A three-helix minibinder against gas vesicle protein GvpG

The starting design was a 71-residue minibinder whose three helices lay against a largely helical surface of gas vesicle protein GvpG from Myxococcia. All structures and binding outcomes described here came from prediction, and none from measurement.

Target sequence: MLIIDDLIAAPFKGVWWVFKKIHQATMDELESRQRQTRSELSELYMQLETGRITEAEFDAREKELLDRLDEIKKMREGPSPPAPPGEER

Starting design: WKEELVEIFEEFFKKMPPPLRKLYLKHFKKELEEFKEEMAEDDDEEAKAFKKAVKELLEAILKAFEKILAD

Co-folded model of the target and the binder:
Amino acid sequence: MLIIDDLIAAPFKGVWWVFKKIHQATMDELESRQRQTRSELSELYMQLETGRITEAEFDAREKELLDRLDEIKKMREGPSPPAPPGEER
Amino acid sequence: WKEELVEIFEEFFKKMPPPLRKLYLKHFKKELEEFKEEMAEDDDEEAKAFKKAVKELLEAILKAFEKILAD
Repeated sequence: MLIIDDLIAAPFKGVWWVFKKIHQATMDELESRQRQTRSELSELYMQLETGRITEAEFDAREKELLDRLDEIKKMREGPSPPAPPGEER
Repeated sequence: WKEELVEIFEEFFKKMPPPLRKLYLKHFKKELEEFKEEMAEDDDEEAKAFKKAVKELLEAILKAFEKILAD
């Protein structure tokens, strides 16, 4: 009985475990990118304060960074990986 | 079974915004490489056979993800 559905269930747990790790690594990178983008925004504010950029340059760049933060936020709210194998306990 | 598993993860992947799909593929490939390295370290042939089945399923899912991203 090499083709019954029960024979597939055990490797399914292995796939799920690997995908949990993939998901965690992906979310960690998104958090890192969010942190980096916030740092860029802080530096941009500093550049405006010190007169290194004009208000027009600041407004354009700020909008770009805020749009990037919003995109990252939406990506972090993406779906969680499926967990088809049941965990007994 | 194998086809049903791939469809489940395809649905998951299709719900992602495209930038997230790229990032997911990057980490998928990295984790799969690490999984292969763990297989090479095992002396137990039964453990290797089990992990080989898992590797084949992961590769099928990765191929499906790459196809979705190419569209």

The binder's F9, F12, Y24, F28, L58, I61 and F65 gathered around the target's F19. Its first helix also met the target's loop from P79 to P82, and its third covered a nonpolar strip running from target A10 to V18. The second helix supplied the polar contacts: Y24 and H27 hydrogen-bonded to target H23 and E29, respectively, while K26 and E31 formed salt bridges with target E29 and K21. Each step was made on the running best, initially this design.

The first step was L57I, in the binder's third helix, where the leucine rested on target P11 and V15. Against the running best, the variant roughly tied on predicted affinity and was not kept. Isoleucine held on to target V15 and traded P11 for F12, apparently an even exchange of nonpolar surface.

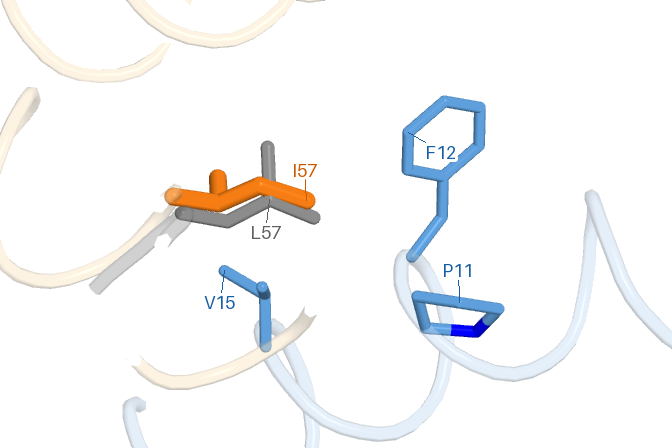
L57I beside target P11, F12 and V15, with the old side chain in gray, the new one in orange and target residues in blue. Dashes in these pictures mark polar contacts in a single prediction; the text counts only contacts that most of the models share.

Next came K2D+F9Y, in the first helix. K2 had no lasting contact with the target, while F9 lay against target V15, F19 and P82. Predicted binding after the pair was stronger, and the variant became the running best. Tyrosine preserved the ring's contacts and added a hydrogen bond to the backbone of target P82, whereas D2 stayed free. Binder W1 and L23 also gained target F12 and R33, respectively. The tyrosine seemed the likelier cause, but neither substitution was tested alone.

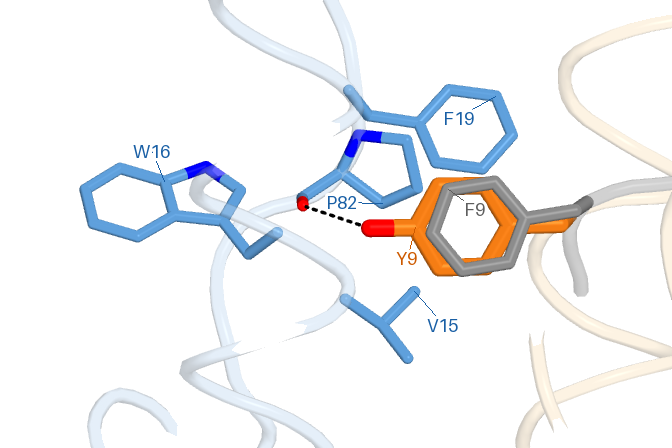
F9Y with target V15, W16, F19 and P82.

L20F+Y24D altered the second helix, where L20 touched target M75, and Y24 lay among target F19, I22, H23 and T26, hydrogen-bonded to the histidine. Far weaker binding was computed, and the pair was dropped. The variant could not be placed reliably on the target, so its contacts were unknown. A short, charged aspartate plausibly suited the tyrosine's site poorly, though the bulkier residue at position 20 may have contributed.

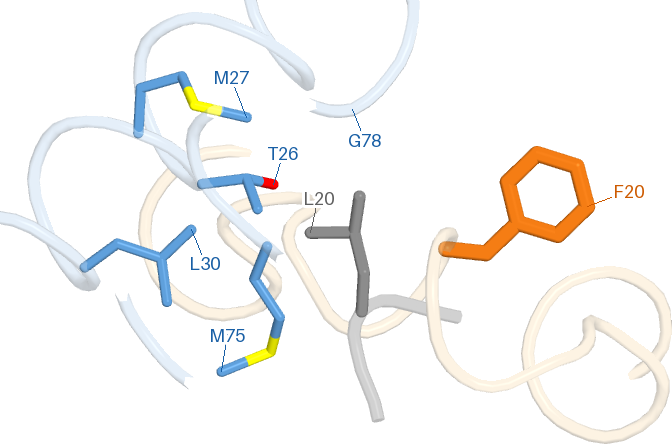
L20F, with the variant laid onto the earlier design's pose, beside target T26, M27, L30, M75 and G78.

Y9E replaced the tyrosine that spanned target V15, F19 and P82 and bonded to the proline's backbone. Following this substitution, the binder was expected to bind less tightly, so tyrosine stayed. Glutamate still reached target F19 and P82 but lost V15 and the hydrogen bond, and the binder's F12 came away from target F19. A carboxylate was probably a poor replacement for a ring in such nonpolar surroundings.

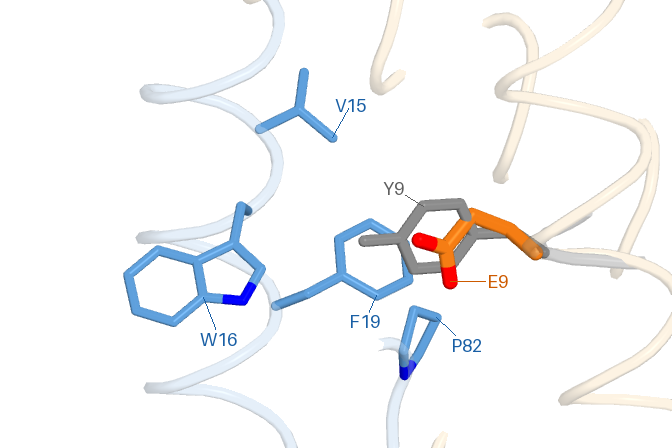
Y9E with target V15, W16, F19 and P82.

I8M+P17L changed a first-helix isoleucine that touched target P82 and a loop proline that only grazed target K74. Introduced together, they were modelled as about neutral for binding and were not retained. M8 reached target F12 as well as P82, and L17 settled against target K74 and M75. Extra contact at these margins seemed to be worth little.

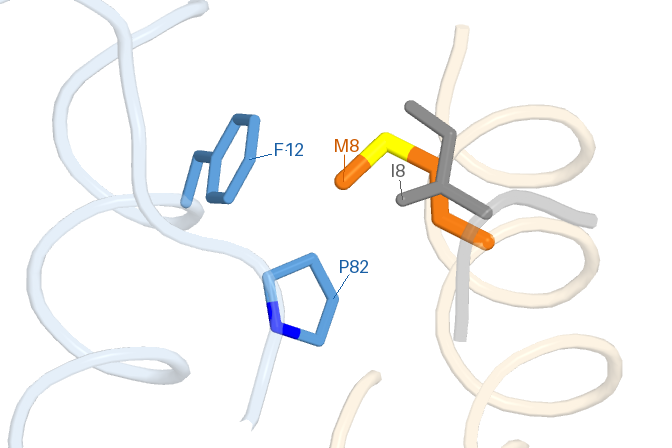
I8M with target F12 and P82.

In L5Y+L20Y, tyrosines replaced a first-helix leucine lying on target F12 and V15 and a second-helix leucine lying on target M75. The variant lost to the running best on predicted affinity and was discarded. Both positions kept their partners, while Y5 added a hydrogen bond to the backbone of target F12 and Y20 spread onto target T26, M27 and L30. These gains did not explain the loss, which could not be assigned to either substitution.

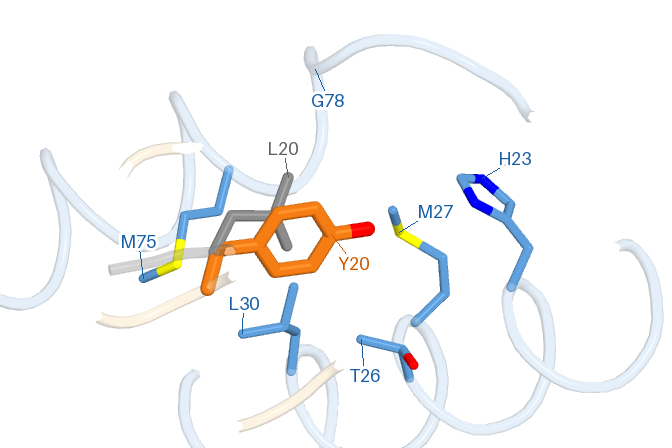
L20Y among target H23, T26, M27, L30, M75 and G78.

F50I exchanged a third-helix ring that covered target A10 and P11. Predicted binding afterward was about the same, and phenylalanine stayed. Isoleucine touched only target A10, and elsewhere binder Y9 lost its hydrogen bond while binder L57 gained target F12. The ring's contact with the proline appeared dispensable.

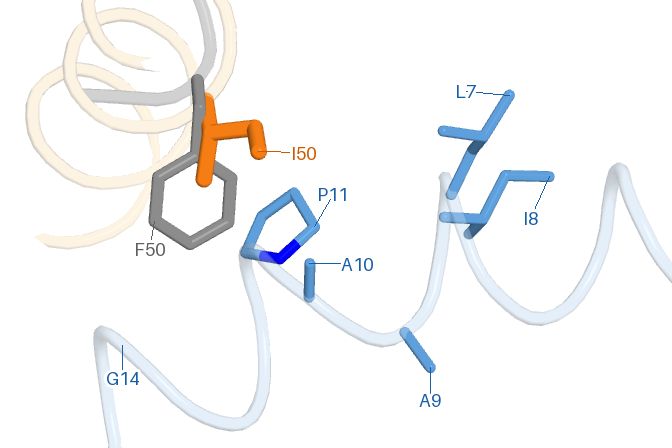
F50I with target L7, I8, A9, A10, P11 and G14.

L69H changed a leucine near the end of the third helix that made no persistent contact with the target. Computed binding was essentially unaltered, and the running best stood. The histidine likewise stayed clear of the target, which probably explained the indifference.

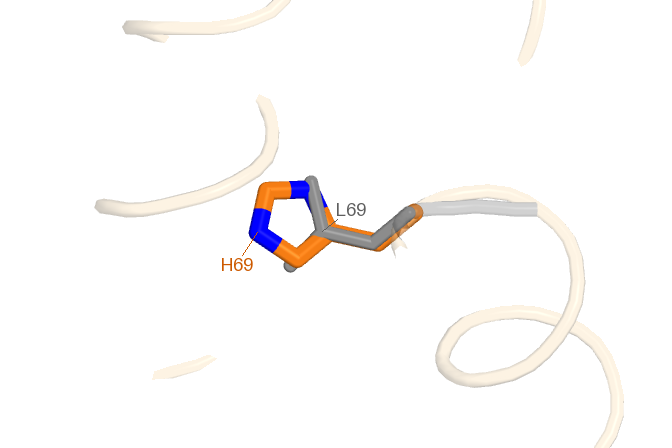
L69H, with no target residue near enough to be drawn.

F50V returned to the phenylalanine over target A10 and P11. With valine there, the binder was expected to bind about as tightly as the running best, which remained in place. Valine touched only target A10, as isoleucine had, again suggesting that this edge did not require a large side chain.

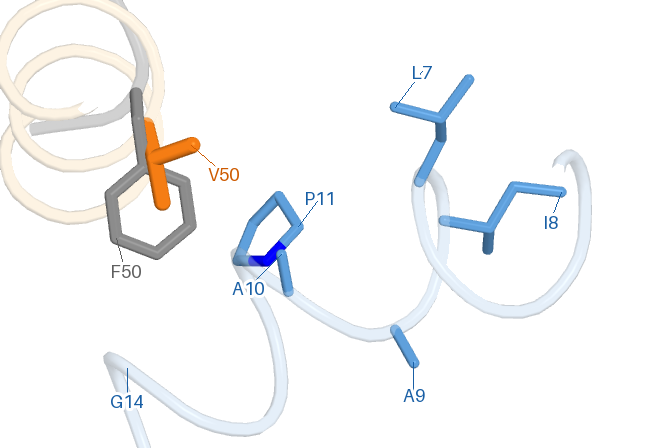
F50V with target L7, I8, A9, A10, P11 and G14.

L5F put a ring in place of the leucine against target F12 and V15. It was a roughly neutral change for predicted binding and was not adopted. Phenylalanine met the same partners, while binder L57 gained target F12 and binder Y9 lost its hydrogen bond. The larger side chain seemed to offer nothing beyond what leucine supplied.

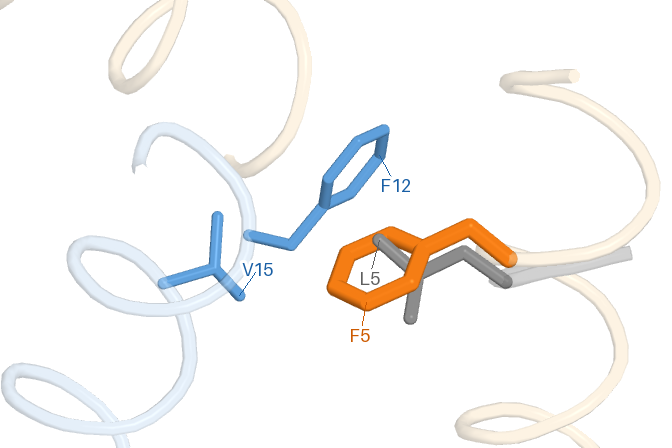
L5F with target F12 and V15.

F50W enlarged the ring that sat on target A10 and P11. Against the running best, the variant came out about level on predicted affinity and was set aside. Tryptophan kept those partners, reached target G14 and hydrogen-bonded to the backbone of target A10. Since smaller and larger residues fared alike, the position probably had little influence on predicted binding.

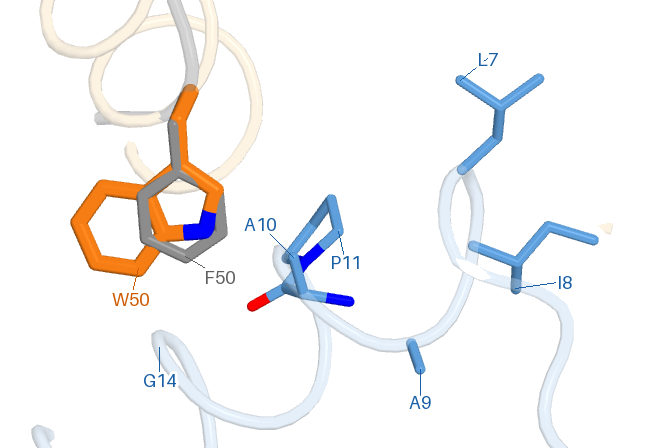
F50W with target L7, I8, A9, A10, P11 and G14.

L5N+L69H placed polar residues at the leucine touching target F12 and V15 and at the leucine outside the interface. Modelled binding after the pair was much the same, and neither was carried forward. N5 only brushed target F12, H69 found no stable partner, and the hydrogen bond from binder Y9 disappeared. Neither that bond nor close packing at position 5 appeared essential.

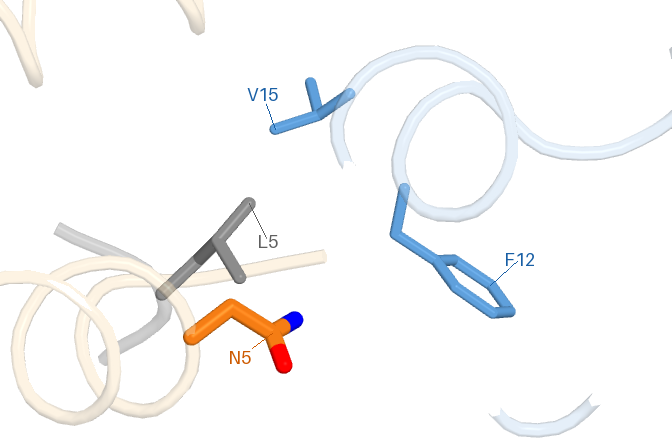
L5N with target F12 and V15.

I61V shortened a third-helix residue that leaned on target F19. The computation gave practically unchanged binding, so isoleucine remained. Valine still reached the target's ring, and a smaller branched nonpolar side chain was apparently sufficient.

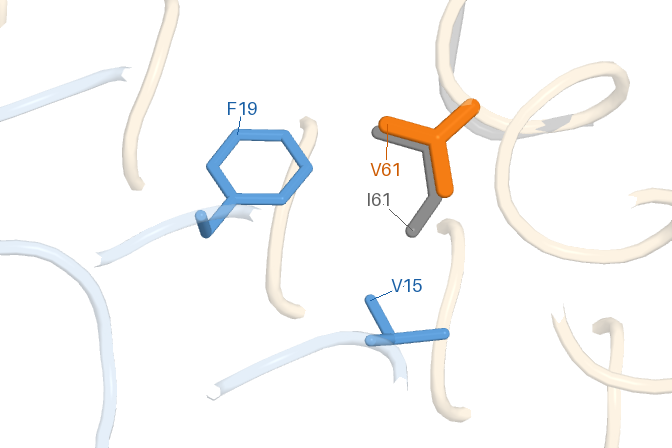
I61V with target V15 and F19.

Y9I+F50V replaced both the tyrosine on target V15, F19 and P82 and the phenylalanine on target A10 and P11. Following these substitutions, the binder was predicted to hold the target less tightly, and neither was kept. I9 retained only target F19 and V50 only target A10, while binder M16 and L58 lost target P79 and F19, respectively. Because F50V alone had been neutral, the loss pointed to position 9, where isoleucine seemed too short to bridge the target's helix and loop.

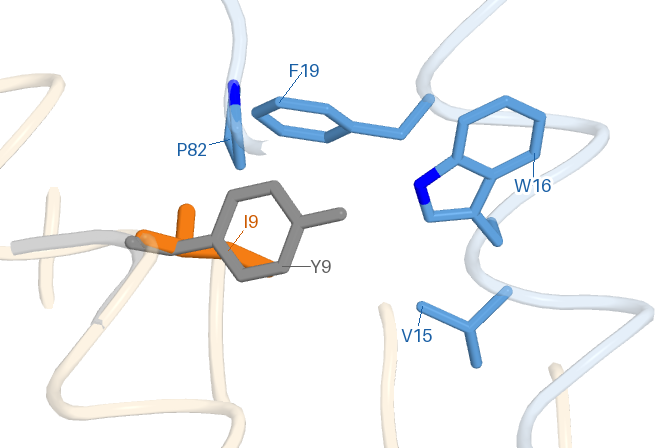
Y9I with target V15, W16, F19 and P82.

L58F changed the third-helix leucine seated among target V15, V18 and F19. Introduced into this binder, it was a setback for predicted binding, and leucine remained. The ring kept the same partners, but binder F35 lost target V18, binder V54 lost target G14, and binder Y24 lost its hydrogen bond to target H23. The added bulk may have wedged apart surfaces that already fitted closely.

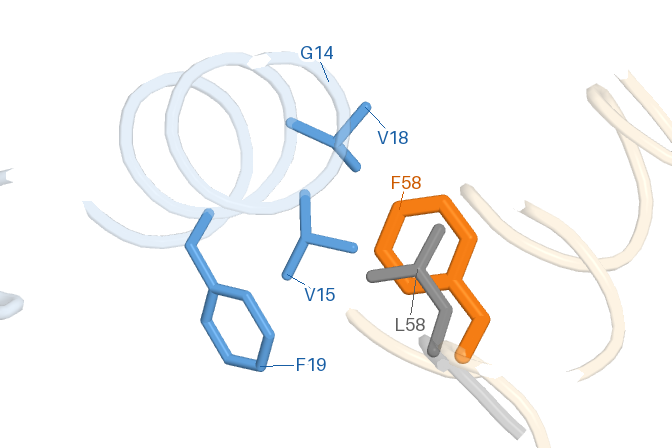
L58F with target G14, V15, V18 and F19.

Y9R+I61Q altered two binder residues resting on target F19, of which the tyrosine also touched target V15 and P82. The variant fell behind the running best on predicted affinity and was dropped. Q61 still met target F19, but R9 had no settled contact, and the binder's F12 and Y24 both lost that ring. Polar side chains probably disturbed the nonpolar cluster, although their separate effects were unresolved.

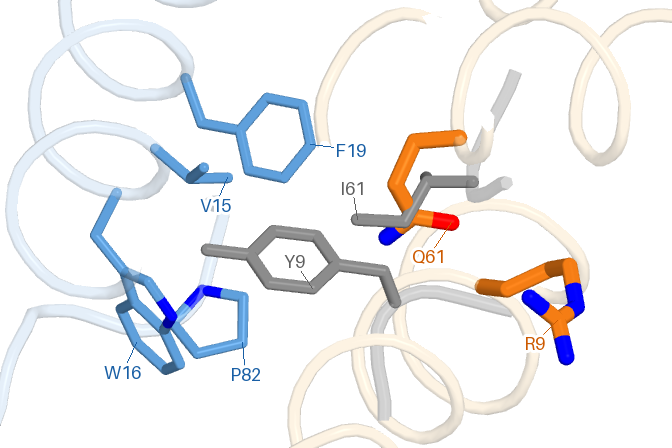
Y9R+I61Q with target V15, W16, F19 and P82.

W1S replaced the tryptophan at the binder's amino terminus, which in the running best lay against target F12. Binding after this substitution was predicted to be stronger, and the variant became the running best. Serine scarcely reached target F12, but binder L57 now rested on it. Removing a bulky terminal group may have let the helices seat better, though the same L57 contact had appeared earlier without benefit and could not alone explain the gain.

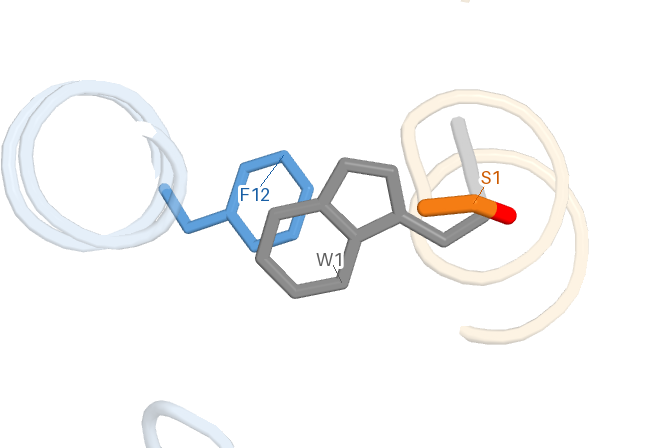
W1S with target F12.

L5N+L57I was made on this serine-bearing design, in which both leucines touched target F12 and V15 and L57 also touched target P11. Computed binding was about unchanged, and the pair was not kept. I57 preserved the leucine's partners, while N5 met target F12 and P85. Both positions again appeared tolerant.

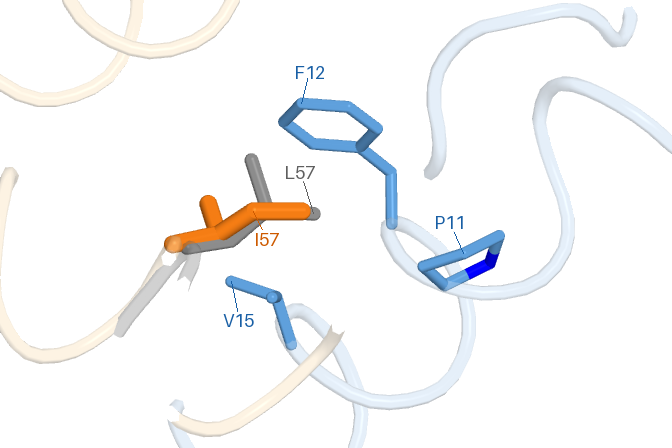
L57I with target P11, F12 and V15.

The best design overall carried K2D+F9Y+W1S, and its predicted binding was far better than that of the starting design. Its interface was modelled with confidence.

Final design: SDEELVEIYEEFFKKMPPPLRKLYLKHFKKELEEFKEEMAEDDDEEAKAFKKAVKELLEAILKAFEKILAD

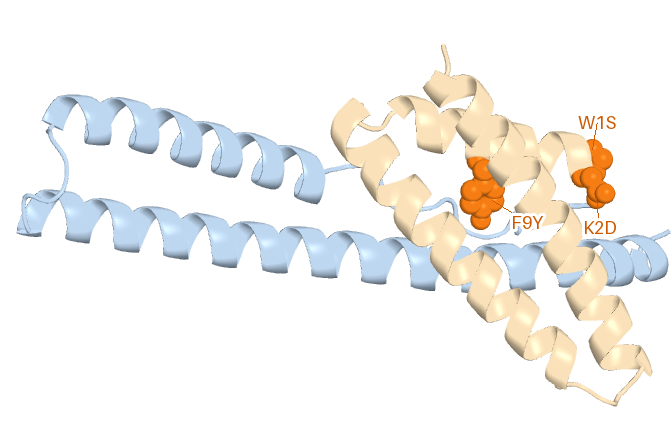
The whole final complex, with the target in pale blue, the binder in pale orange and the side chains that differ from the start as orange spheres.

The predictions favored a close nonpolar enclosure of target F19 and its neighbours V15 and V18. Binder position 9 did best with an aromatic ring long enough to reach target P82 as well, and the best designs carried tyrosine, while variants with glutamate, isoleucine or arginine all fared worse. The tyrosine's hydrogen bond came and went and was absent from the final model, so the ring seemed the more dependable feature. Position 58 favored leucine over the bulkier phenylalanine, and position 61 accepted isoleucine or valine. The favored design also kept L20 and Y24, which were changed only in pairs, along with the untested rings of binder F12, F28 and F65 and the polar contacts of binder K26, H27 and E31 with target E29 and K21.

At the margins the predictions were more permissive: binder positions 5, 50, 57 and 69 tolerated substitution, and position 1 favored serine over tryptophan. Additional contacts did not reliably improve predicted binding, and the predictions argued against putting charge into the cluster around target F19 or crowding its snug sites.